The binder covers a patch on a HIT family protein from Heimdallarchaeum where a strand and its adjoining loop meet two helices, mixing hydrophobic side chains with charged ones. It is a 67-residue helical minibinder. All structures here are computed rather than measured, so every effect on binding is a prediction.

Target sequence: MGCSWCDLDNSSNYFIYTSEHFNVYLSEDQSLLGRLILVLNRHASSLSDLTSEEIQDFFSNVKIIEKTLAESFGATMFNWSCLMNNSYKEQPCFPHVHWHCRPPYAHDVSFTGQVFSDPDFAHHYNNKRKLTVSSEVQHMIITSIRTSIKNNFTIL

Starting binder: SRIQEIFAKTLRAAWAEAKAAGKTETERKELLNFVIIYLRVEYGDEMDAKETKAVIAKVREVKRQLR

Modelled complex:
């Protein structure tokens, strides 16, 4: 078995959508409501290996995702990071470019009757704090994101 | 397939309309990125892995023709 990111596909329960160059998945950890991951749909081990078209598509995704998370959940701050650490914890390793989008919240957010709190807003993340949600809530988060995307492009 | 033709037709129409409106090539390319995302969200539940690969190939073919 090689790269686990290469094996991940659209049948995942976390799958949200694809662009031309990225697959987008909801993070298993929803301590920050709407946290998601963009995965390059080609195996490349470093950001410096991305093509001009892949770079442009990444920022097209950024524009849509930030608008979508703001509309769906009231997000106002977005931290984007390409953190490769986990790809190197085991040998043999298969680093694959992916981006985390973390939307910290200055106040509690209520979604589907569940309250999401961010006590570390504007500070370092607490790596020990993790929140998994039920599969029903997960599906509702994904549906909200997809609906917002559709609504933003109705003019097309 | 029907979905492939929807993608192709939509991309060609968006490109032609933006060009007629005086959009630069860079602006038109960004528009296509947004249209692709919209279409993948709109039709994604109707596409299995095989159809998805075919749609990706069709999108690349159409983009080559627009240049």
């Amino acid at each position: 078995m090689g790269c686990s990111w290469c094996d991940l596909d659209n049948s995942s329960n976390y799958f949200i959508y694809t662009s031309e160059h990225f697959n987008v998945y909801l993070s298993e950890d929803q301590s920050l409501l709407g946290r998601l991951i963009l995965v390059l749909n080609r195996h490349a081990s470093s950001l410096s290996d991305l093509t001009s078209e892949e770079i442009q598509d990444f920022f097209s995704n950024v524009k849509i995702i930030e608008k979508t998370l703001a509309e769906s959940f009231g997000a106002t701050m977005f931290n984007w990071s390409c953190l490769m650490n986990n790809s190197y914890k085991e040998q043999p390793c298969f680093p694959h470019v992916h981006w985390h989008c973390r939307p910290p919240y200055a106040h509690d957010v209520s979604f589907t009757g569940q309250v999401f709190s961010d006590p570390d807003f504007a500070h370092h993340y607490n790596n020990k704090r993790k929140l998994t949600v039920s599969s029903e809530v997960q599906h509702m988060i994904i549906t909200s994101i997809r609906t917002s995307i559709k609504n933003n492009f109705t003019i097309l | 397939s029907r979905i492939q033709e929807i993608f192709a037709k939509t991309l060609r129409a968006a490109w032609a309309e933006a060009k007629a409106a005086g959009k630069t090539e860079t602006e038109r390319k960004e528009l296509l990125n947004f249209v692709i995302i919209y279409l993948r969200v709109e039709y994604g539940d109707e596409m299995d892995a095989k159809e998805t690969k075919a749609v990706i190939a069709k999108v690349r073919e159409v983009k080559r023709q627009l240049r």

The binder's second helix makes most of the initial contacts. Its F34, I37, Y38 and V41 lie across a surface that includes target Y17, I64, I149 and F153, while its E30 and D45 form salt bridges with target K63 and R146. Each round alters the running best and is compared with it.

## Round 1: G44→V

Binder G44, in the second helix, has no side chain and makes no lasting contact with the target. With valine there, the design is a better predicted binder and becomes the running best.

V44 rests against target F15 and R146, probably covering nonpolar surface that glycine left bare. Elsewhere, binder R60 gains a salt bridge and a hydrogen bond with target E20.

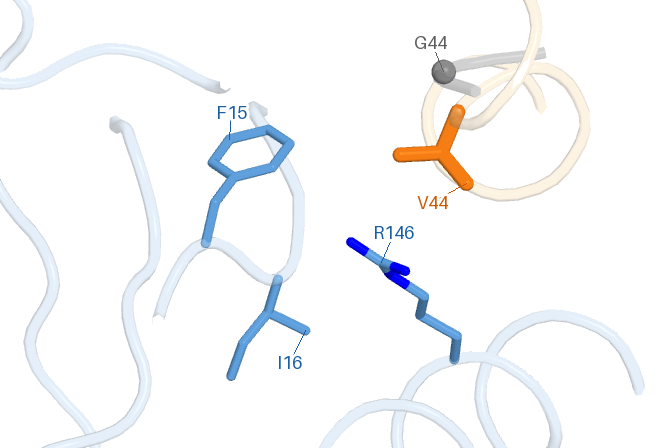
G44→V near target F15, I16 and R146, with the old side chain in gray, the new one in orange and target residues in blue. Throughout, dashed lines are the polar contacts of just the one model drawn; the text counts only contacts that most of the models share.

## Round 2: R60→V

In the third helix, binder R60 pairs with the charge of target E20 and hydrogen bonds to its backbone. Swapping it for valine leaves predicted binding about level, so R60 stays.

V60 only grazes E20, while binder R40 picks up a hydrogen bond to the backbone of target S19. That may compensate, or the salt bridge may simply be worth little in competition with water.

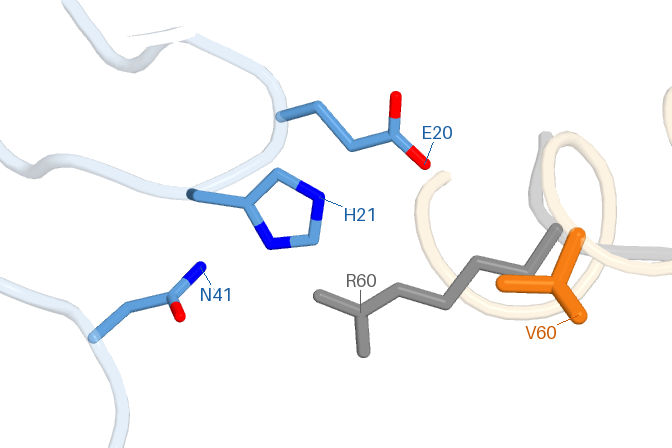
R60→V with target E20, H21 and N41.

## Round 3: Y38→R

Binder Y38, midway along the second helix, leans on target K150 and F153. Arginine is predicted to improve binding and is carried forward.

R38 keeps both neighbors, reaches target I149 and I155, and hydrogen bonds to the backbones of K150 and F153. Its long stem can lie along hydrophobic groups while its tip donates to carbonyls at the end of the target helix, a likely reason it suits this spot.

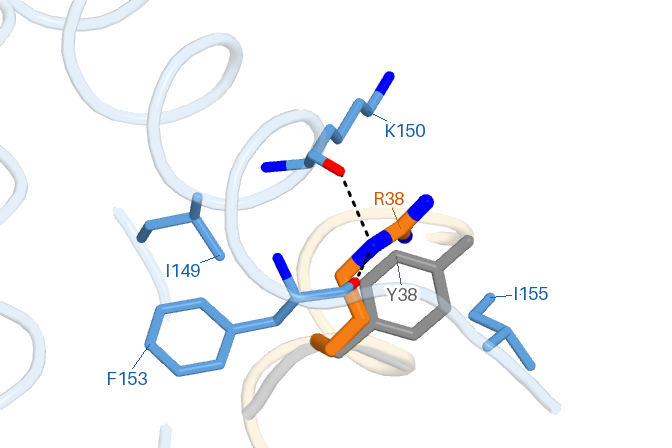
Y38→R among target I149, K150, F153 and I155.

## Round 4: M47→S

Binder M47 sits in the loop between the second and third helices, where its backbone hydrogen bonds to target N10. Serine is predicted to impair binding severely, and methionine is retained.

S47 touches target S11 instead, the binder shifts, and its R38 loses contact with target I149 and the hydrogen bond to F153. Since the original bond came from the backbone, the methionine side chain may act indirectly by holding the loop in shape.

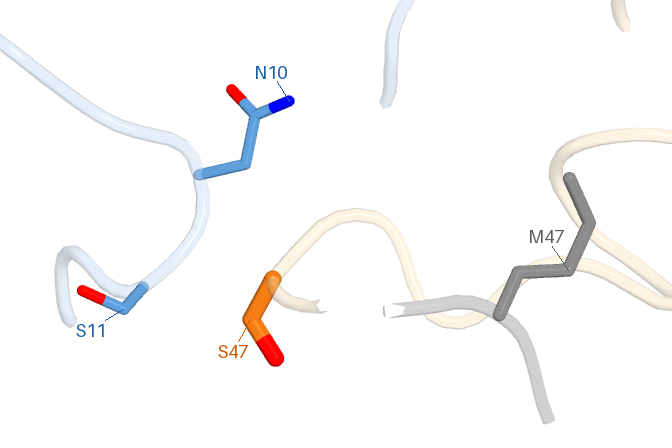
M47→S near target N10 and S11, with the old binder laid onto the new pose.

## Round 5: R40→L

From the second helix, binder R40 hydrogen bonds to target N10 and T18 and lies against F15 and T18. Leucine makes little difference to predicted binding and is not adopted.

L40 gives up those hydrogen bonds and sits against target T18 and S19. Meanwhile, binder A49 gains contacts with target D9 and N10, and binder D45 forms a salt bridge with target R146. These gains may offset the loss.

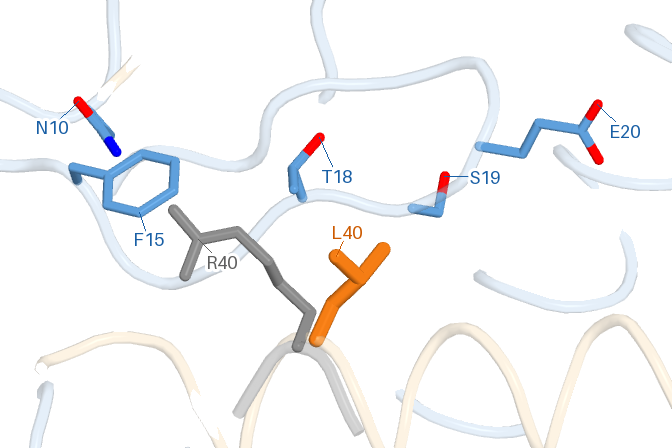
R40→L with target N10, F15, T18, S19 and E20.

## Round 6: I37→L and I56→S

Binder I37 nestles among target Y17, S19 and I64, while I56, in the third helix, only brushes target S19, E20 and N41. Together, the changes are computed to be strongly unfavorable, and both are discarded.

L37 keeps Y17 and I64 but loses S19, and S56 makes no persistent contact. Binder N33 and F34 also stop resting against target S60. Leucine may fit less snugly, or serine may weaken the packing between binder helices, but the effects cannot be separated.

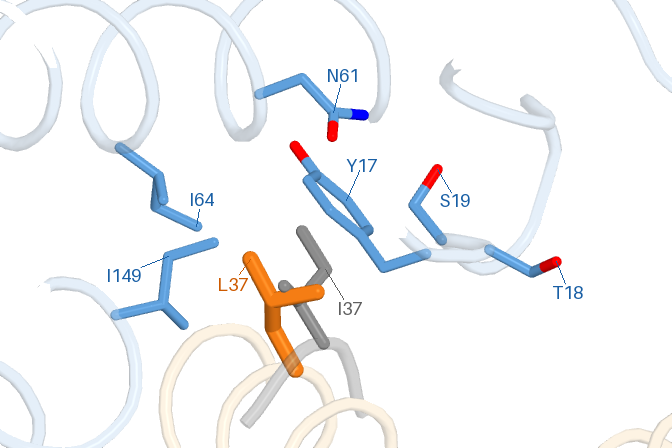
I37→L with target Y17, T18, S19, N61, I64 and I149.

## Round 7: F34→G

The ring of binder F34, in the second helix, spans target S60, K63, I64 and F153. The glycine variant is a far poorer predicted binder, so the running best stands.

G34 retains just a faint touch on F153, and neighboring binder E30 and N33 lose packing against the target. Removing the side chain probably leaves a gap, and glycine's flexibility may also loosen the helix.

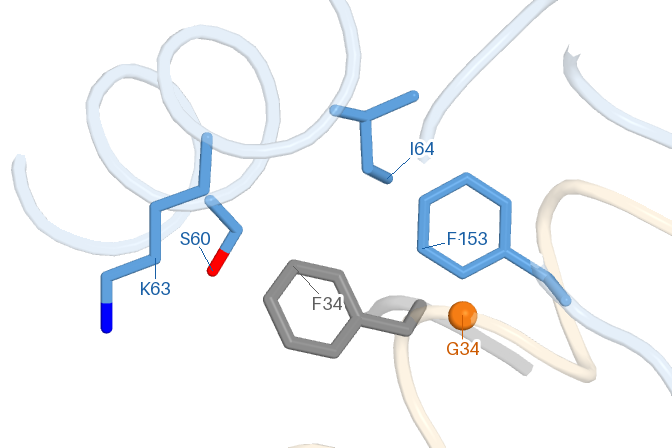
F34→G with target S60, K63, I64 and F153.

## Round 8: R40→S and T52→Q

Binder R40 contacts target N10, F15 and T18, and T52, in the third helix, touches target L8. This pair is predicted to boost binding, and both changes enter the running best.

S40 sits against target T18 and hydrogen bonds to its backbone. Q52 hydrogen bonds to target N10 and N23 and lies against N10 and T18. The small serine may leave room for glutamine, whose amide can both donate and accept hydrogen bonds, though neither change is tested alone.

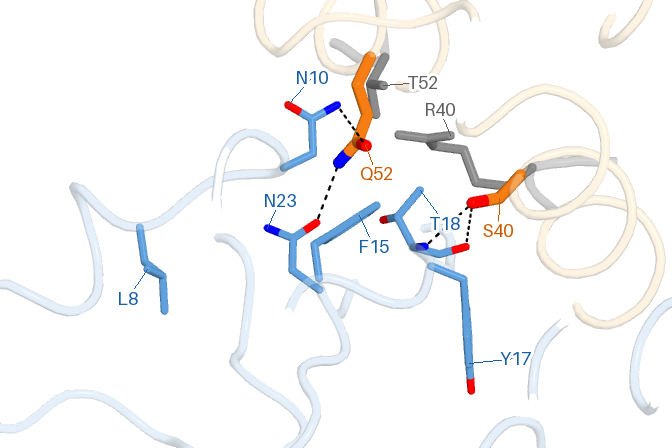
R40→S and T52→Q with target L8, N10, F15, Y17, T18 and N23.

## Round 9: E17→K and E42→Y

Binder E17, in the first helix, has no regular target partner, and E42, in the second, just skims target K150. Predicted binding is essentially unchanged, and neither change is kept.

K17 comes fleetingly near target L156, and Y42 engages K150 as lightly as glutamate does. Both positions seem too peripheral for these side chains to add much.

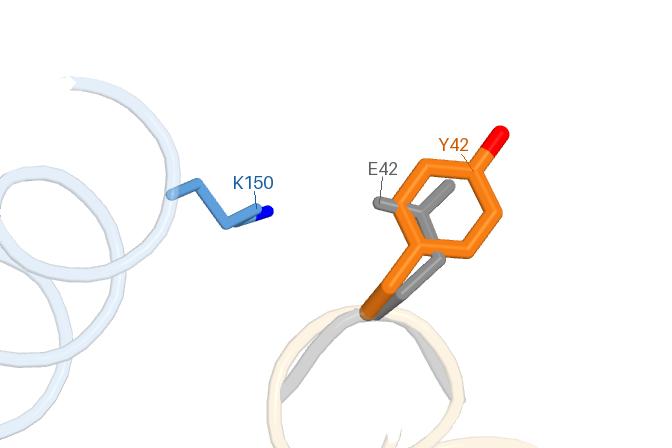
E42→Y beside target K150.

## Round 10: M47→E

Binder M47 still links the loop to target N10 through its backbone. Glutamate is predicted to diminish binding sharply and is rejected.

E47 has no sustained target contact, neighboring binder D48 loses its own backbone bond to N10, and the pose shifts. With a small polar residue and a longer charged one both faring badly, methionine's hydrophobic bulk plausibly helps seat this loop.

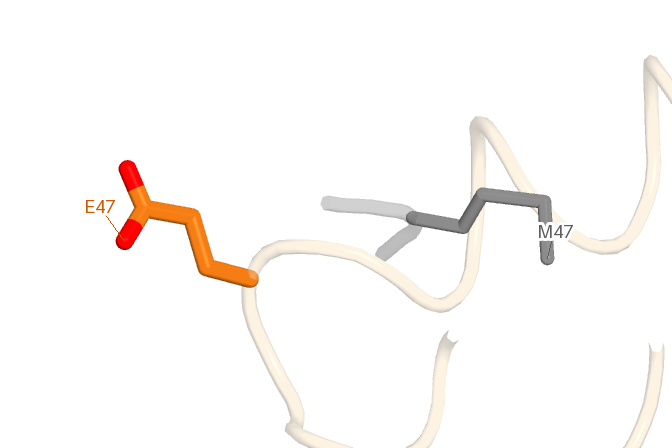
M47→E with the old binder laid onto the new pose and no target residue close enough to draw.

## Round 11: I36→V

Binder I36, in the second helix, lies against target S19 and E20. Shortening it to valine is computed to be roughly neutral, so isoleucine remains.

V36 keeps S19 and lets go of E20. Evidently, the contact between a nonpolar side chain and this charged neighbor contributes little in the model.

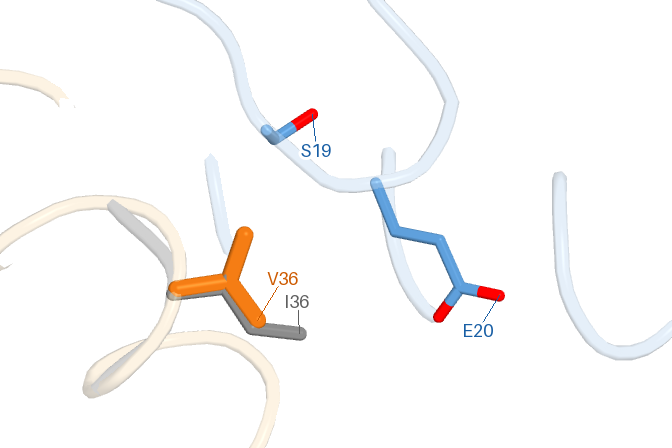
I36→V beside target S19 and E20.

## Round 12: V44→Y

Binder V44 touches target F15 and R146. The tyrosine variant is neither a better nor a poorer predicted binder, and valine is kept.

Y44 lies along R146 and hydrogen bonds to it but gives up F15, while binder F34 loses target F153. This looks like an even trade, suggesting that side chains of quite different sizes can cover the surface glycine leaves open.

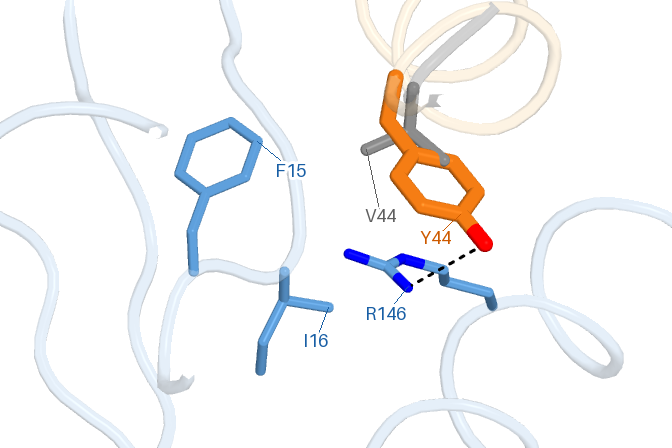
V44→Y with target F15, I16 and R146.

## Round 13: E42→K and D48→F

Binder E42 has only glancing contact with target K150, while the backbone of D48, in the loop, hydrogen bonds to target N10. The combination is predicted to impair binding and is dropped.

K42 remains marginal, and F48 has no stable contact. Binder F34 and R38 also lose target F153 and I149, respectively. Disruption of the loop is a plausible cause, but lysine also brings a like charge toward K150, so neither change can be singled out.

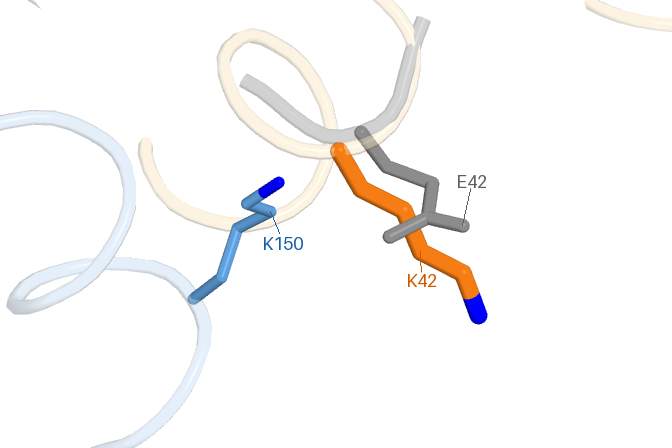
E42→K beside target K150.

## Round 14: F34→W

Binder F34 again starts out against target S60, K63, I64 and F153. Tryptophan has no clear effect on predicted binding, leaving the running best as it is.

Of those partners, W34 holds only F153. The contacts do not explain why this costs so little, although the large ring may still fill space that glycine leaves empty.

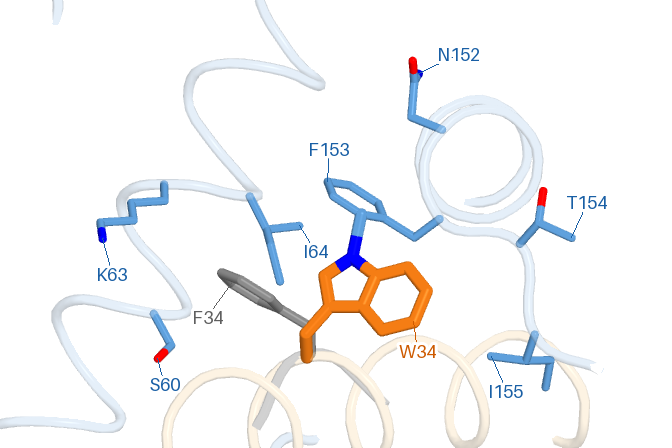
F34→W with target S60, K63, I64, N152, F153, T154 and I155.

## Round 15: A49→D

At the start of the third helix, binder A49 touches target D9 and makes a backbone hydrogen bond to N10. Predicted binding holds about steady with aspartate, which is not taken up.

D49 preserves both interactions while placing a negative charge near that of D9. Water may screen the repulsion, and the backbone bond needs no particular side chain chemistry.

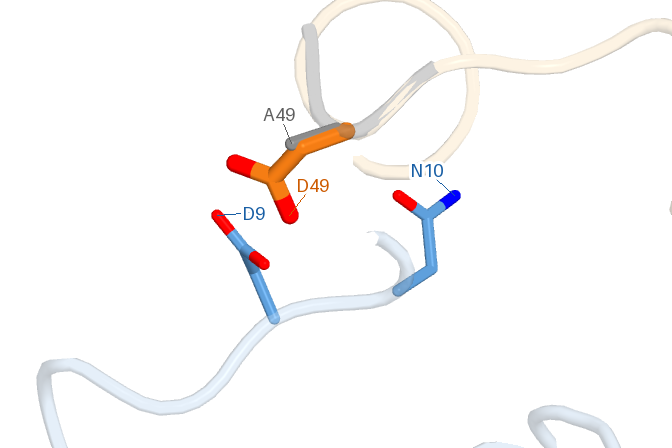
A49→D beside target D9 and N10.

## Round 16: T26→S and F34→K

Binder T26, early in the second helix, makes no consistent target contact, whereas F34 meets target S60, K63, I64 and F153. The pair is computed to be about neutral and is not carried forward.

S26 also stays clear of the target, and K34 contacts only I64. Lysine's hydrocarbon stem may partly stand in for the ring. Alongside the glycine and tryptophan results, this suggests that position 34 needs a substantial side chain, though not necessarily an aromatic one.

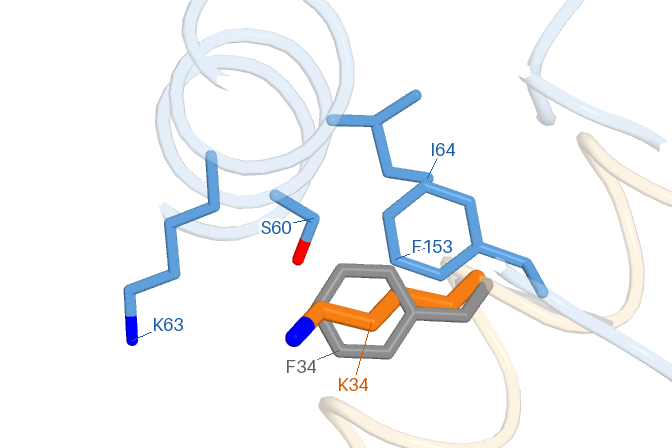
F34→K with target S60, K63, I64 and F153.

## The resulting design

The overall best comes from round 8 and carries G44→V, Y38→R, R40→S and T52→Q. It is a far better predicted binder than the starting design, and its interface is modeled with confidence.

Final binder: SRIQEIFAKTLRAAWAEAKAAGKTETERKELLNFVIIRLSVEYVDEMDAKEQKAVIAKVREVKRQLR

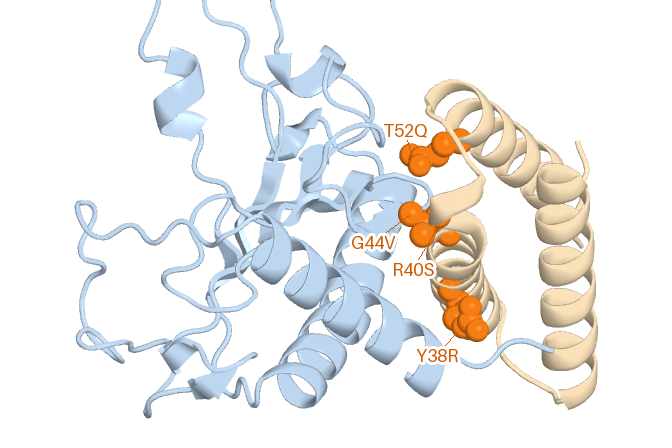
The final complex, with the target in pale blue, the binder in pale orange and side chains that differ from the start as orange spheres.

## What this target wants

The predictions favor a helix that covers the target's hydrophobic patch, with a substantial side chain at binder position 34, isoleucine at 37, and valine or tyrosine at 44. Binder V41 also sits on this patch, though it is never varied. Arginine at 38 supplies both nonpolar contact and hydrogen bonding to the target backbone.

On the polar side, they favor binder S40 and Q52 together, facing target N10, T18 and N23, and a loop that retains M47 and its backbone bonds to target N10. Binder positions 36, 49 and 60 tolerate the changes tried, without predicted gain.

The models argue against glycine at binder 34 or 44, serine or glutamate at 47, and the pairings of I37→L with I56→S and E42→K with D48→F.